# Designing a minibinder against the protease Prp

The target is the ribosomal processing cysteine protease Prp from Mycoplasmatota.

Target sequence: MIKYHVRKDQAITEVKVSGHANYAKHGEDIVCAAVSTATILTYNALERMGFKDNLNVSVSDGFFHLEVLKPNEFLGYLLDNLEDTLHQLELQYPKYIKYQKEG

Starting binder: GDEDEDDDPERDAAAAAAVVVNLLQNMFDLAKNISDEGKELLKEVVKDAGEFVKNADYSENFKKAFKEALKAFRKLLGI

Modelled complex:
């Protein structure tokens, strides 16, 4: 089960995604691939646009954690786009991806 | 009639790929409204997307679906 969490203070301040490691199971590997691609493409876009120092990012197999250190309007739009994408995947694949509330 | 939907992996791959390509489309729309420089940077992100998925250890159904969706996206935008 892929889980994601988004923290906001008017704008996104944290994105956490876990459980999207490449698994050899039908259907699950498709959703894992989509999530992995979405998170990595978002990070690559942020880096190419010069926001690397605005962020604290940890990426490992099946784990993505991003924190905003210095807010920026366009950085915020890209993170909103990632959140919308994860939500769209959850709506289409509710068995494989779910929003995780903080405990 | 009301059969298992898990018998249609190509449709699932196409749907998942389309969601990810929509993420790229939204990035492109944001950037092109800002500057020509932003537009050029997002063209590089689109190229990175193709290379990343091609080289990843993902299912062949997802790779094929993503390649087709990305091809249609580039054609629609003239990139």
């Amino acid at each position: 089960m892929i889980k994601y969490h988004v923290r906001k203070d008017q704008a996104i301040t944290e994105v956490k995604v876990s459980g999207h490691a490449n698994y050899a199971k039908h259907g699950e590997d498709i959703v894992c691939a989509a999530v992995s691609t979405a998170t990595i493409l978002t990070y690559n876009a942020l880096e190419r646009m010069g926001f690397k120092d605005n962020l604290n990012v940890s990426v490992s197999d099946g784990f993505f954690h991003l924190e905003v250190l210095k807010p920026n309007e366009f950085l915020g739009y890209l993170l909103d786009n990632l959140e919308d994408t994860l939500h769209q995947l959850e709506l289409q694949y509710p068995k494989y991806i779910k929003y995780q509330k903080e405990g | 009639g009301d059969e298992d939907e898990d018998d249609d992996p190509e449709r699932d791959a196409a749907a998942a790929a389309a969601v990810v390509v929509n993420l790229l489309q939204n990035m492109f729309d944001l950037a092109k409204n800002i500057s020509d420089e932003g537009k050029e940077l997002l063209k590089e992100v689109v190229k990175d997307a193709g290379e990343f998925v091609k080289n990843a250890d993902y299912s062949e159904n997802f790779k094929k679906a993503f390649k087709e969706a990305l091809k249609a996206f580039r054609k629609l935008l003239g990139i």

All structures and binding changes here are computed predictions, not experimental observations.

## Mutant 1

Q: In the binder's first helix, Val20 rests against target Ala34 and Thr37, and Asn26 hydrogen-bonds to target Asn81. Is V20G/N26D predicted to disrupt association with the target?

A: No, predicted association is essentially unaffected. Gly20 only grazes target Leu41, and Asp26 hardly reaches Asn81. New links elsewhere may compensate, including a salt bridge from binder Asp12 to target Lys25. The starting binder remains the best design so far.

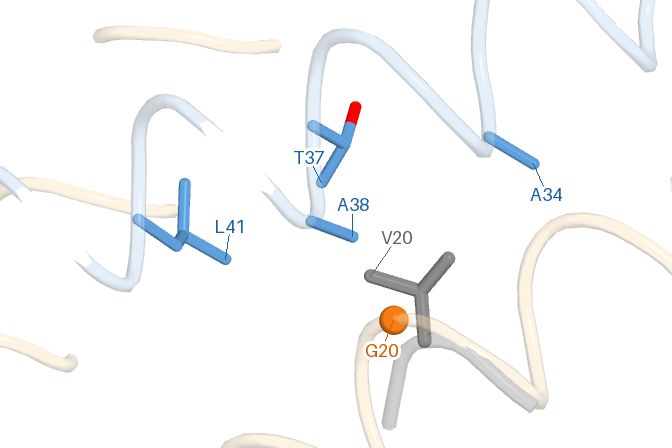
V20G beside target Ala34, Thr37 and Leu41, with the old side chain gray, the new one orange and target residues blue. Only one of the repeated predictions is pictured each time, with dashes for its possible hydrogen bonds; the text goes by what most predictions agree on, which may be fewer bonds.

## Mutant 2

Q: Binder Met27, in the first helix, meets target Thr42, Ala45 and Leu78, while Phe62, in the third, covers target Ala33 and Ala34. Going by predicted binding, would I regret ordering M27F/F62W?

A: Probably; predicted binding gets worse. Phe27 trades Thr42 for target Met49, and Trp62 adds a hydrogen bond to target Thr37. The contacts do not explain the decline, though the bulkier rings may fit less comfortably. Neither substitution is kept.

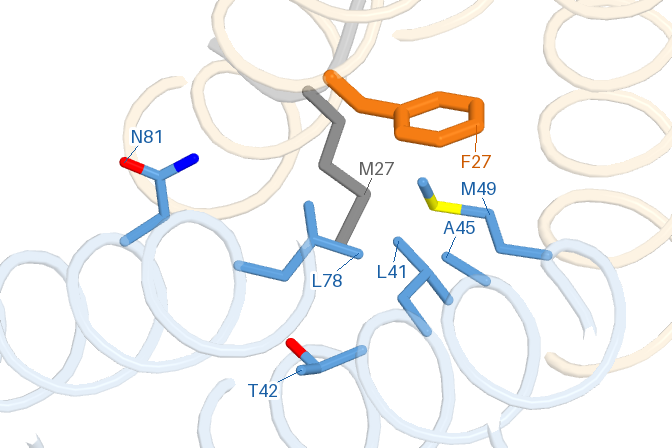
M27F near target Thr42, Ala45, Met49 and Leu78.

## Mutant 3

Q: Binder Leu23, in the first helix, nestles among target Ala38, Leu82 and Thr85. Glu44, in the second, lies against target Arg48. Is predicted binding gained or reduced with L23K/E44L?

A: Greatly reduced, so the mutant is dropped. Lys23 leaves Ala38 and Leu82 and forms a salt bridge with target Asp84, while Leu44 still touches Arg48. The ion pair probably cannot repay the loss of hydrophobic packing, although removing the negative charge beside Arg48 may also matter.

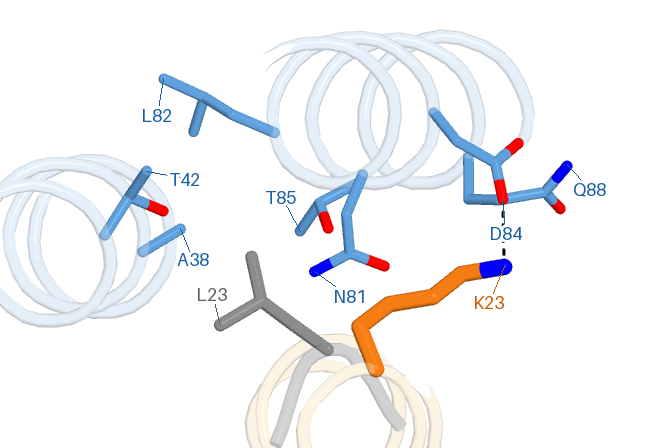
L23K with target Ala38, Leu82, Asp84 and Thr85.

## Mutant 4

Q: Binder Ala16, in the first helix, touches target Tyr93 and hydrogen-bonds to it through the backbone. Binder Phe62 covers target Ala33 and Ala34. Is it true that A16W/F62S would leave predicted binding unaffected?

A: No, predicted binding drops sharply, and the mutant is discarded. The binder cannot be placed reliably on the target, so its contacts are unknown. Tryptophan may crowd a tight spot, serine may leave a hydrophobic patch uncovered, or both.

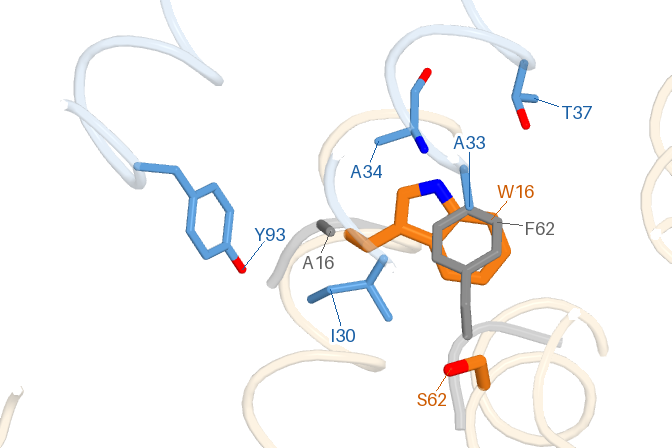
A16W/F62S with target Ile30, Ala33, Ala34, Thr37 and Tyr93.

## Mutant 5

Q: Binder Leu42, in the second helix, touches target Met49, and binder Phe62 lies over target Ala33 and Ala34. With L42F/F62L, is the binder predicted to become less sticky?

A: Yes, less sticky in the prediction, and neither substitution stays. Phe42 finds no lasting partner. Leu62 keeps Ala33 but leaves Ala34 for target Glu28 and Ile30, and the binder's hold on target Tyr93 loosens. Lost packing at either position could be responsible.

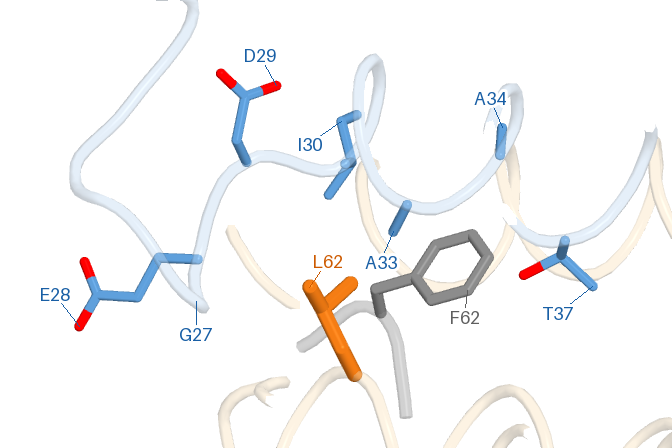
F62L near target Glu28, Ile30, Ala33 and Ala34.

## Mutant 6

Q: Binder Val19, in the first helix, touches target Leu89, and Tyr58, in a binder loop, touches target Ala33. Would V19I/Y58F be expected to bind any differently from the best design so far?

A: Yes, it is predicted to bind more strongly. Ile19 keeps Leu89 and also reaches target Gln88 and Gln92, while Phe58 lies against both Ala33 and target Ser36. An extra carbon and the loss of a hydroxyl plausibly give snugger nonpolar packing, though their effects cannot be separated. Both substitutions carry forward.

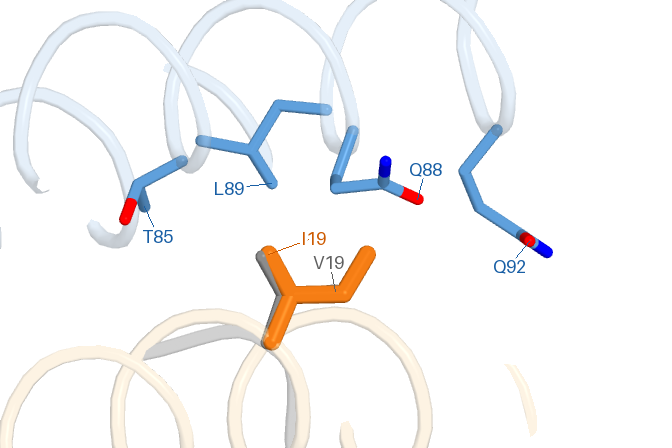
V19I alongside target Thr85, Gln88, Leu89 and Gln92.

## Mutant 7

Q: Binder Ala15, in the first helix, touches target Gln92. Binder Phe52, in the second, spans target Ser36, Thr37 and Ile40, and Ser59, in the binder's loop, skims target Ile30. Is A15R/F52W/S59N predicted to disrupt association?

A: No, predicted association is about the same. Trp52 keeps the same partners, suggesting room for a larger ring. Asn59 hydrogen-bonds to the backbone of target Glu28, while Arg15 only brushes Gln92 and target Tyr93. The best design so far stands.

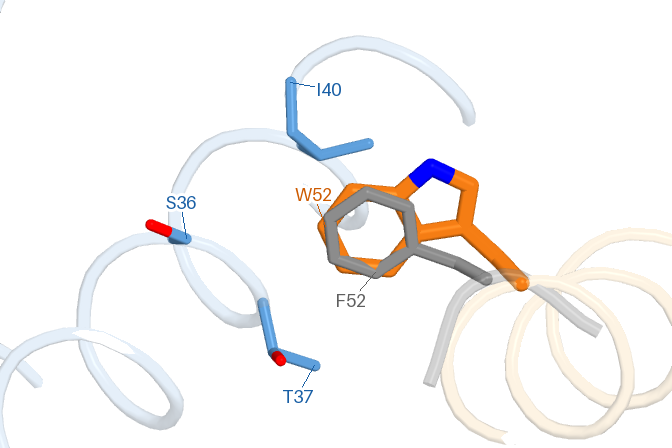
F52W against target Ser36, Thr37 and Ile40.

## Mutant 8

Q: Binder Ile34, in the first helix, meets target Phe74, and Val53, in the second, meets target Thr37. Is I34Y/V53Y an order I would regret, as far as predicted binding goes?

A: Probably; binding is predicted to weaken. Tyr34 still touches Phe74, but Tyr53 has no stable contact with the target. Its long ring may not fit where the compact valine sits. The mutant is set aside.

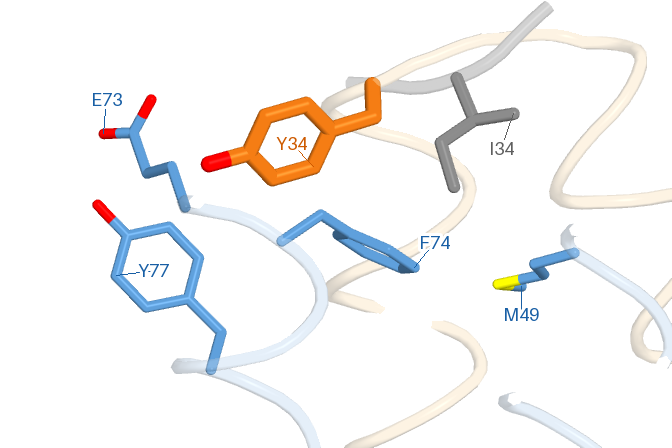
I34Y near target Met49, Glu73, Phe74 and Tyr77.

## Mutant 9

Q: Binder Leu30, in the first helix, leans on target Phe74 and Tyr77. Binder Glu44 touches target Arg48, and Phe66, in the third helix, touches target Thr37. Does L30I/E44F/F66D gain or lose predicted binding?

A: It loses a great deal and is not kept. Ile30 shifts from Phe74 toward target Leu78, Phe44 stays against Arg48, and Asp66 loses touch with the target. Replacing an aromatic ring with a charge may disturb both the interface and the binder's core, but the other substitutions could share the blame.

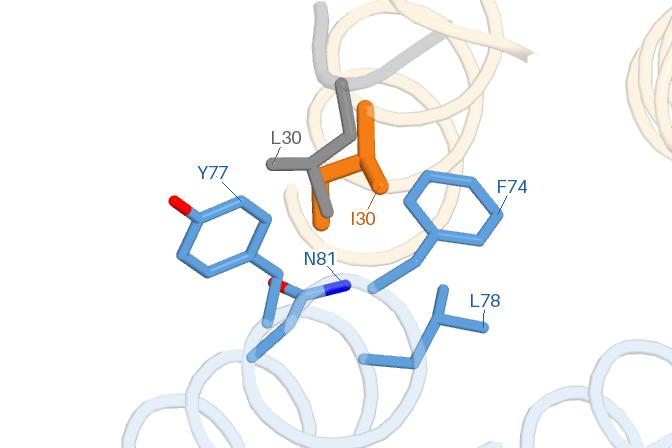
L30I with target Phe74, Tyr77 and Leu78.

## Mutant 10

Q: Binder Ala16 sits against target Tyr93, and Phe58, in the binder's loop, lies on target Ala33 and Ser36. Would A16K/F58V leave predicted binding unaffected?

A: No, predicted binding falls steeply, and no dependable arrangement of the complex emerges. Lysine may be too long for alanine's place, and valine may be too short to do the ring's job. Both substitutions are dropped.

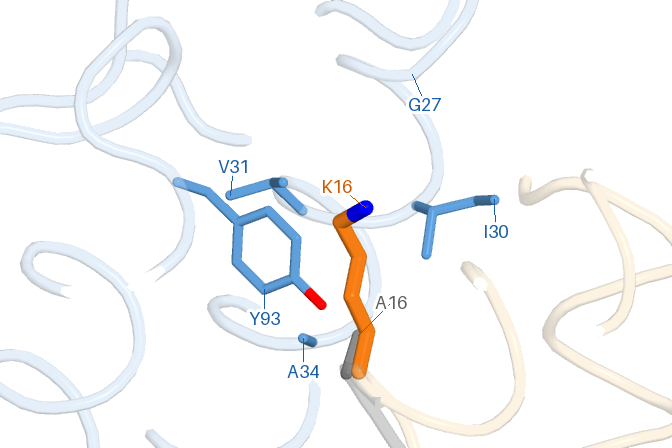
A16K near target Ile30, Val31, Ala34 and Tyr93.

## Mutant 11

Q: Binder Asp12 and Ala16, both in the first helix, make backbone hydrogen bonds to target Tyr93, and binder Glu44 touches target Arg48. Does D12V/A16E/E44W make the binder less sticky in the prediction?

A: Yes, it is predicted to be far less sticky, and it is discarded. Val12 and Glu16 touch Tyr93 but lose those hydrogen bonds, while Trp44 stays on Arg48. Glu16 presses against target Ile30, Val31 and Ala34, bonding to the Val31 backbone. A charge in such nonpolar surroundings is probably costly. Every larger residue tried at position 16 accompanies a large decline, though none is tested alone.

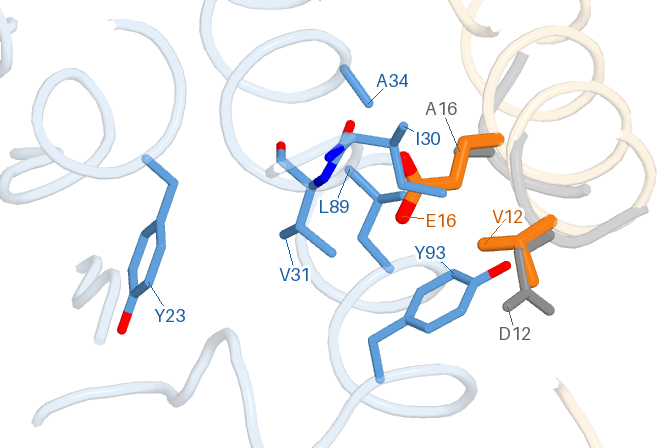
A16E/D12V with target Ile30, Val31, Ala34 and Tyr93.

## Mutant 12

Q: Binder Glu44 touches target Arg48, binder Phe52 spans target Ser36, Thr37 and Ile40, and binder Ser59 skims target Ile30. Is E44M/F52L/S59I predicted to bind any differently from the best design so far?

A: No, essentially no differently, so nothing is carried forward. Met44 stays on Arg48, Leu52 exchanges Ser36 for target Leu41, and Ile59 meets target Asp29 and Ile30. This suggests that neither the charge at binder position 44 nor the ring at 52 is essential.

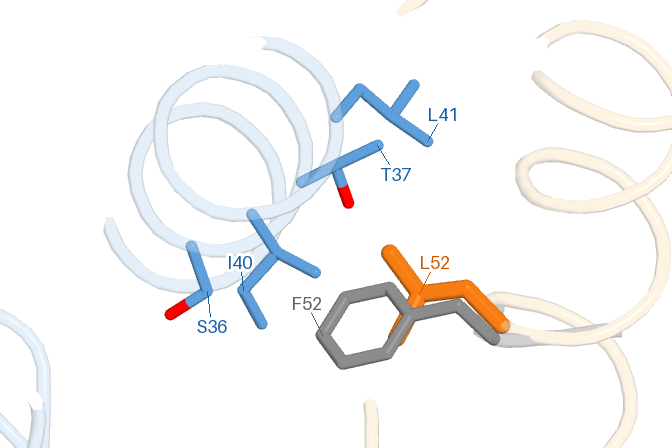
F52L beside target Ser36, Thr37, Ile40 and Leu41.

## Mutant 13

Q: In the binder's second helix, Leu41 touches target Arg48 and Met49, Val45 touches target Ala45, and Phe52 spans target Ser36, Thr37 and Ile40. Is L41G/V45R/F52M expected to disrupt association?

A: Yes, predicted association is weakened, and the mutant is rejected. Gly41 gives up Met49, and Arg45 puts a positive charge close to Arg48. Met52 has the same partners as the tolerated Leu52, so lost packing and charge repulsion are the likelier causes.

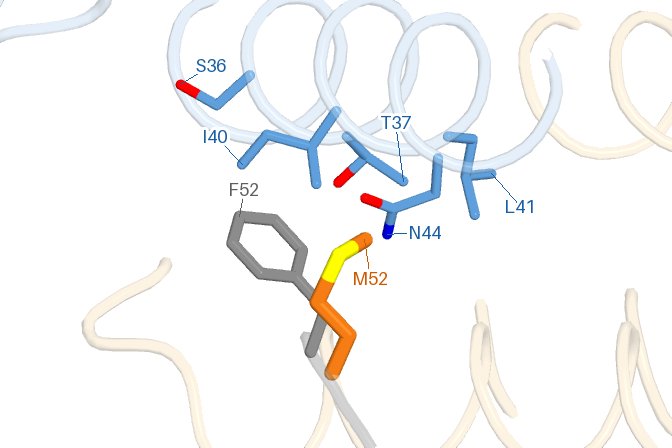
F52M near target Thr37, Ile40, Leu41 and Asn44.

## Mutant 14

Q: Binder Ala15 touches target Gln92, while Gly38, in the binder's second helix, has no regular partner on the target. Judging by predicted binding, would I regret ordering A15R/G38A?

A: No, predicted binding improves, and both substitutions carry forward. Arg15 lies against Gln92, and the new methyl group of Ala38 reaches target Met49. Alanine also tends to steady a helix better than glycine. Arg15 brings no net gain in mutant 7, which hints that Ala38 matters, but neither is tested alone.

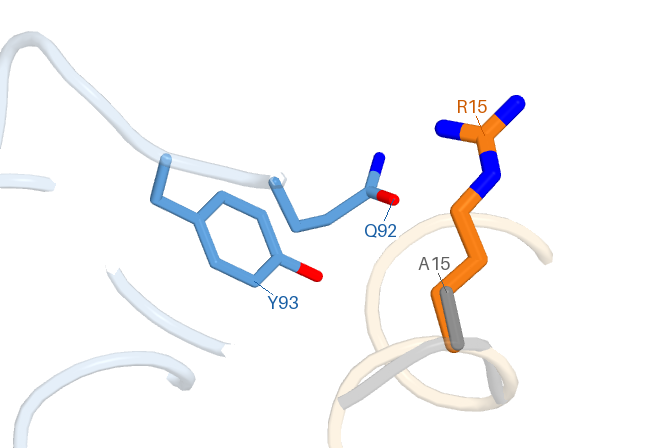
A15R next to target Gln92 and Tyr93.

## Mutant 15

Q: Binder Asp48, in the second helix, forms a salt bridge with target Arg48, and binder Phe62 covers target Ala33 and Ala34. Is predicted binding gained or reduced with D48V/F62M?

A: Reduced, so neither substitution is kept. Val48 touches target Asn44 but cannot form the salt bridge, and Met62 slips off Ala34 toward target Ile30. Either loss could account for the result.

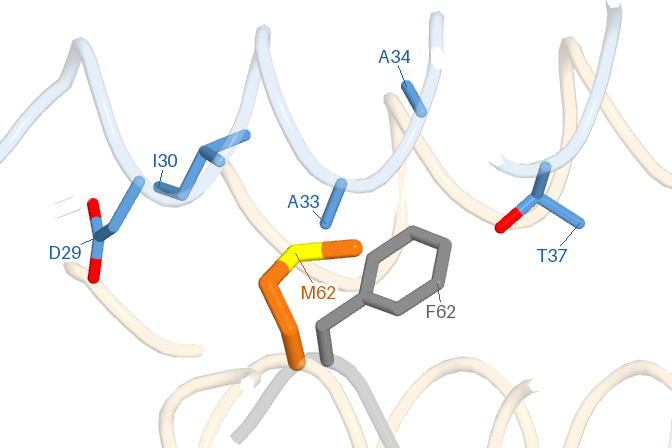
F62M with target Ile30, Ala33 and Ala34.

## Mutant 16

Q: In the binder's second helix, Leu42 touches target Met49 and Asn55 makes no lasting contact. Binder Ser59 now touches target Glu28 and shares a backbone hydrogen bond with target Gly27. Is it true that L42M/N55K/S59Q would leave predicted binding unaffected?

A: No, predicted binding rises, and all three substitutions are kept. Met42 reaches target Ala45 as well as Met49, perhaps because its flexible chain adapts to the surface. Gln59 moves onto target Asp29 and Ile30, while Lys55 stays out of contact. The gain cannot be assigned to any one of them.

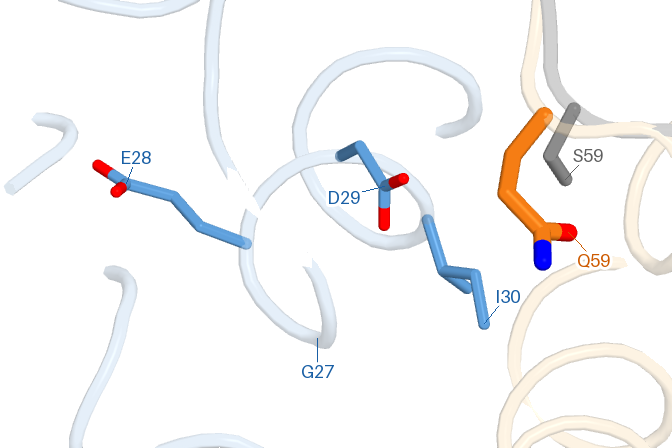
S59Q near target Gly27, Glu28, Asp29 and Ile30.

## What Prp wants from a binder

Mutant 16 is the best design overall. It carries A15R/V19I/G38A/L42M/N55K/Y58F/S59Q and is predicted to bind far better than the starting binder, with a confidently modelled interface.

Final binder: GDEDEDDDPERDAARAAAIVVNLLQNMFDLAKNISDEAKELMKEVVKDAGEFVKKADFQENFKKAFKEALKAFRKLLGI

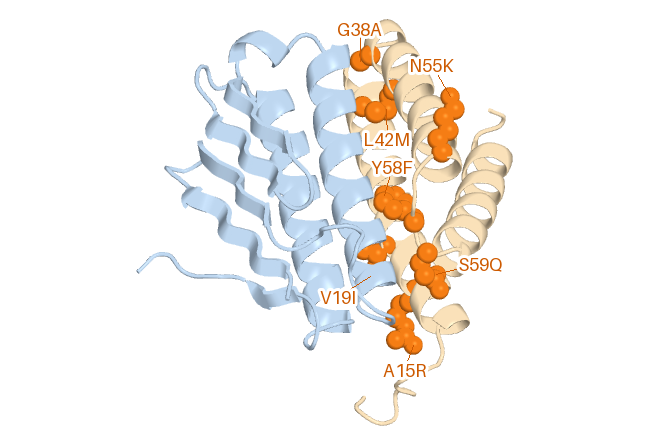
The final complex, with the target pale blue, the binder pale orange and side chains that differ from the start as orange spheres.

The predictions favor a largely hydrophobic face laid against the target's helices, although substitutions come in groups, so each position's preference is an inference. On the binder's first helix, they favor a small Ala16 at target Tyr93, Ile19 at target Leu89, Leu23 at target Leu82 and Thr85, and a flexible Met27 at target Ala45 and Leu78. Binder Leu30 and Ile34 cover target Phe74.

On the second helix, they favor nonpolar Leu41, Met42 and Val45 around target Ala45 and Met49, with binder Asp48 paired to target Arg48. Binder Phe58, Phe62, Phe66 and the compact Val53 cover the target from Ala33 to Thr37. Binder position 52 tolerates Phe, Trp or Leu, and position 59 accepts varied side chains.

The predictions argue against enlarging binder Ala16, placing charges at binder positions 23 or 66, and setting a positive charge beside target Arg48. They also favor leaving binder Phe62 alone, since every mutant that replaces it fares worse.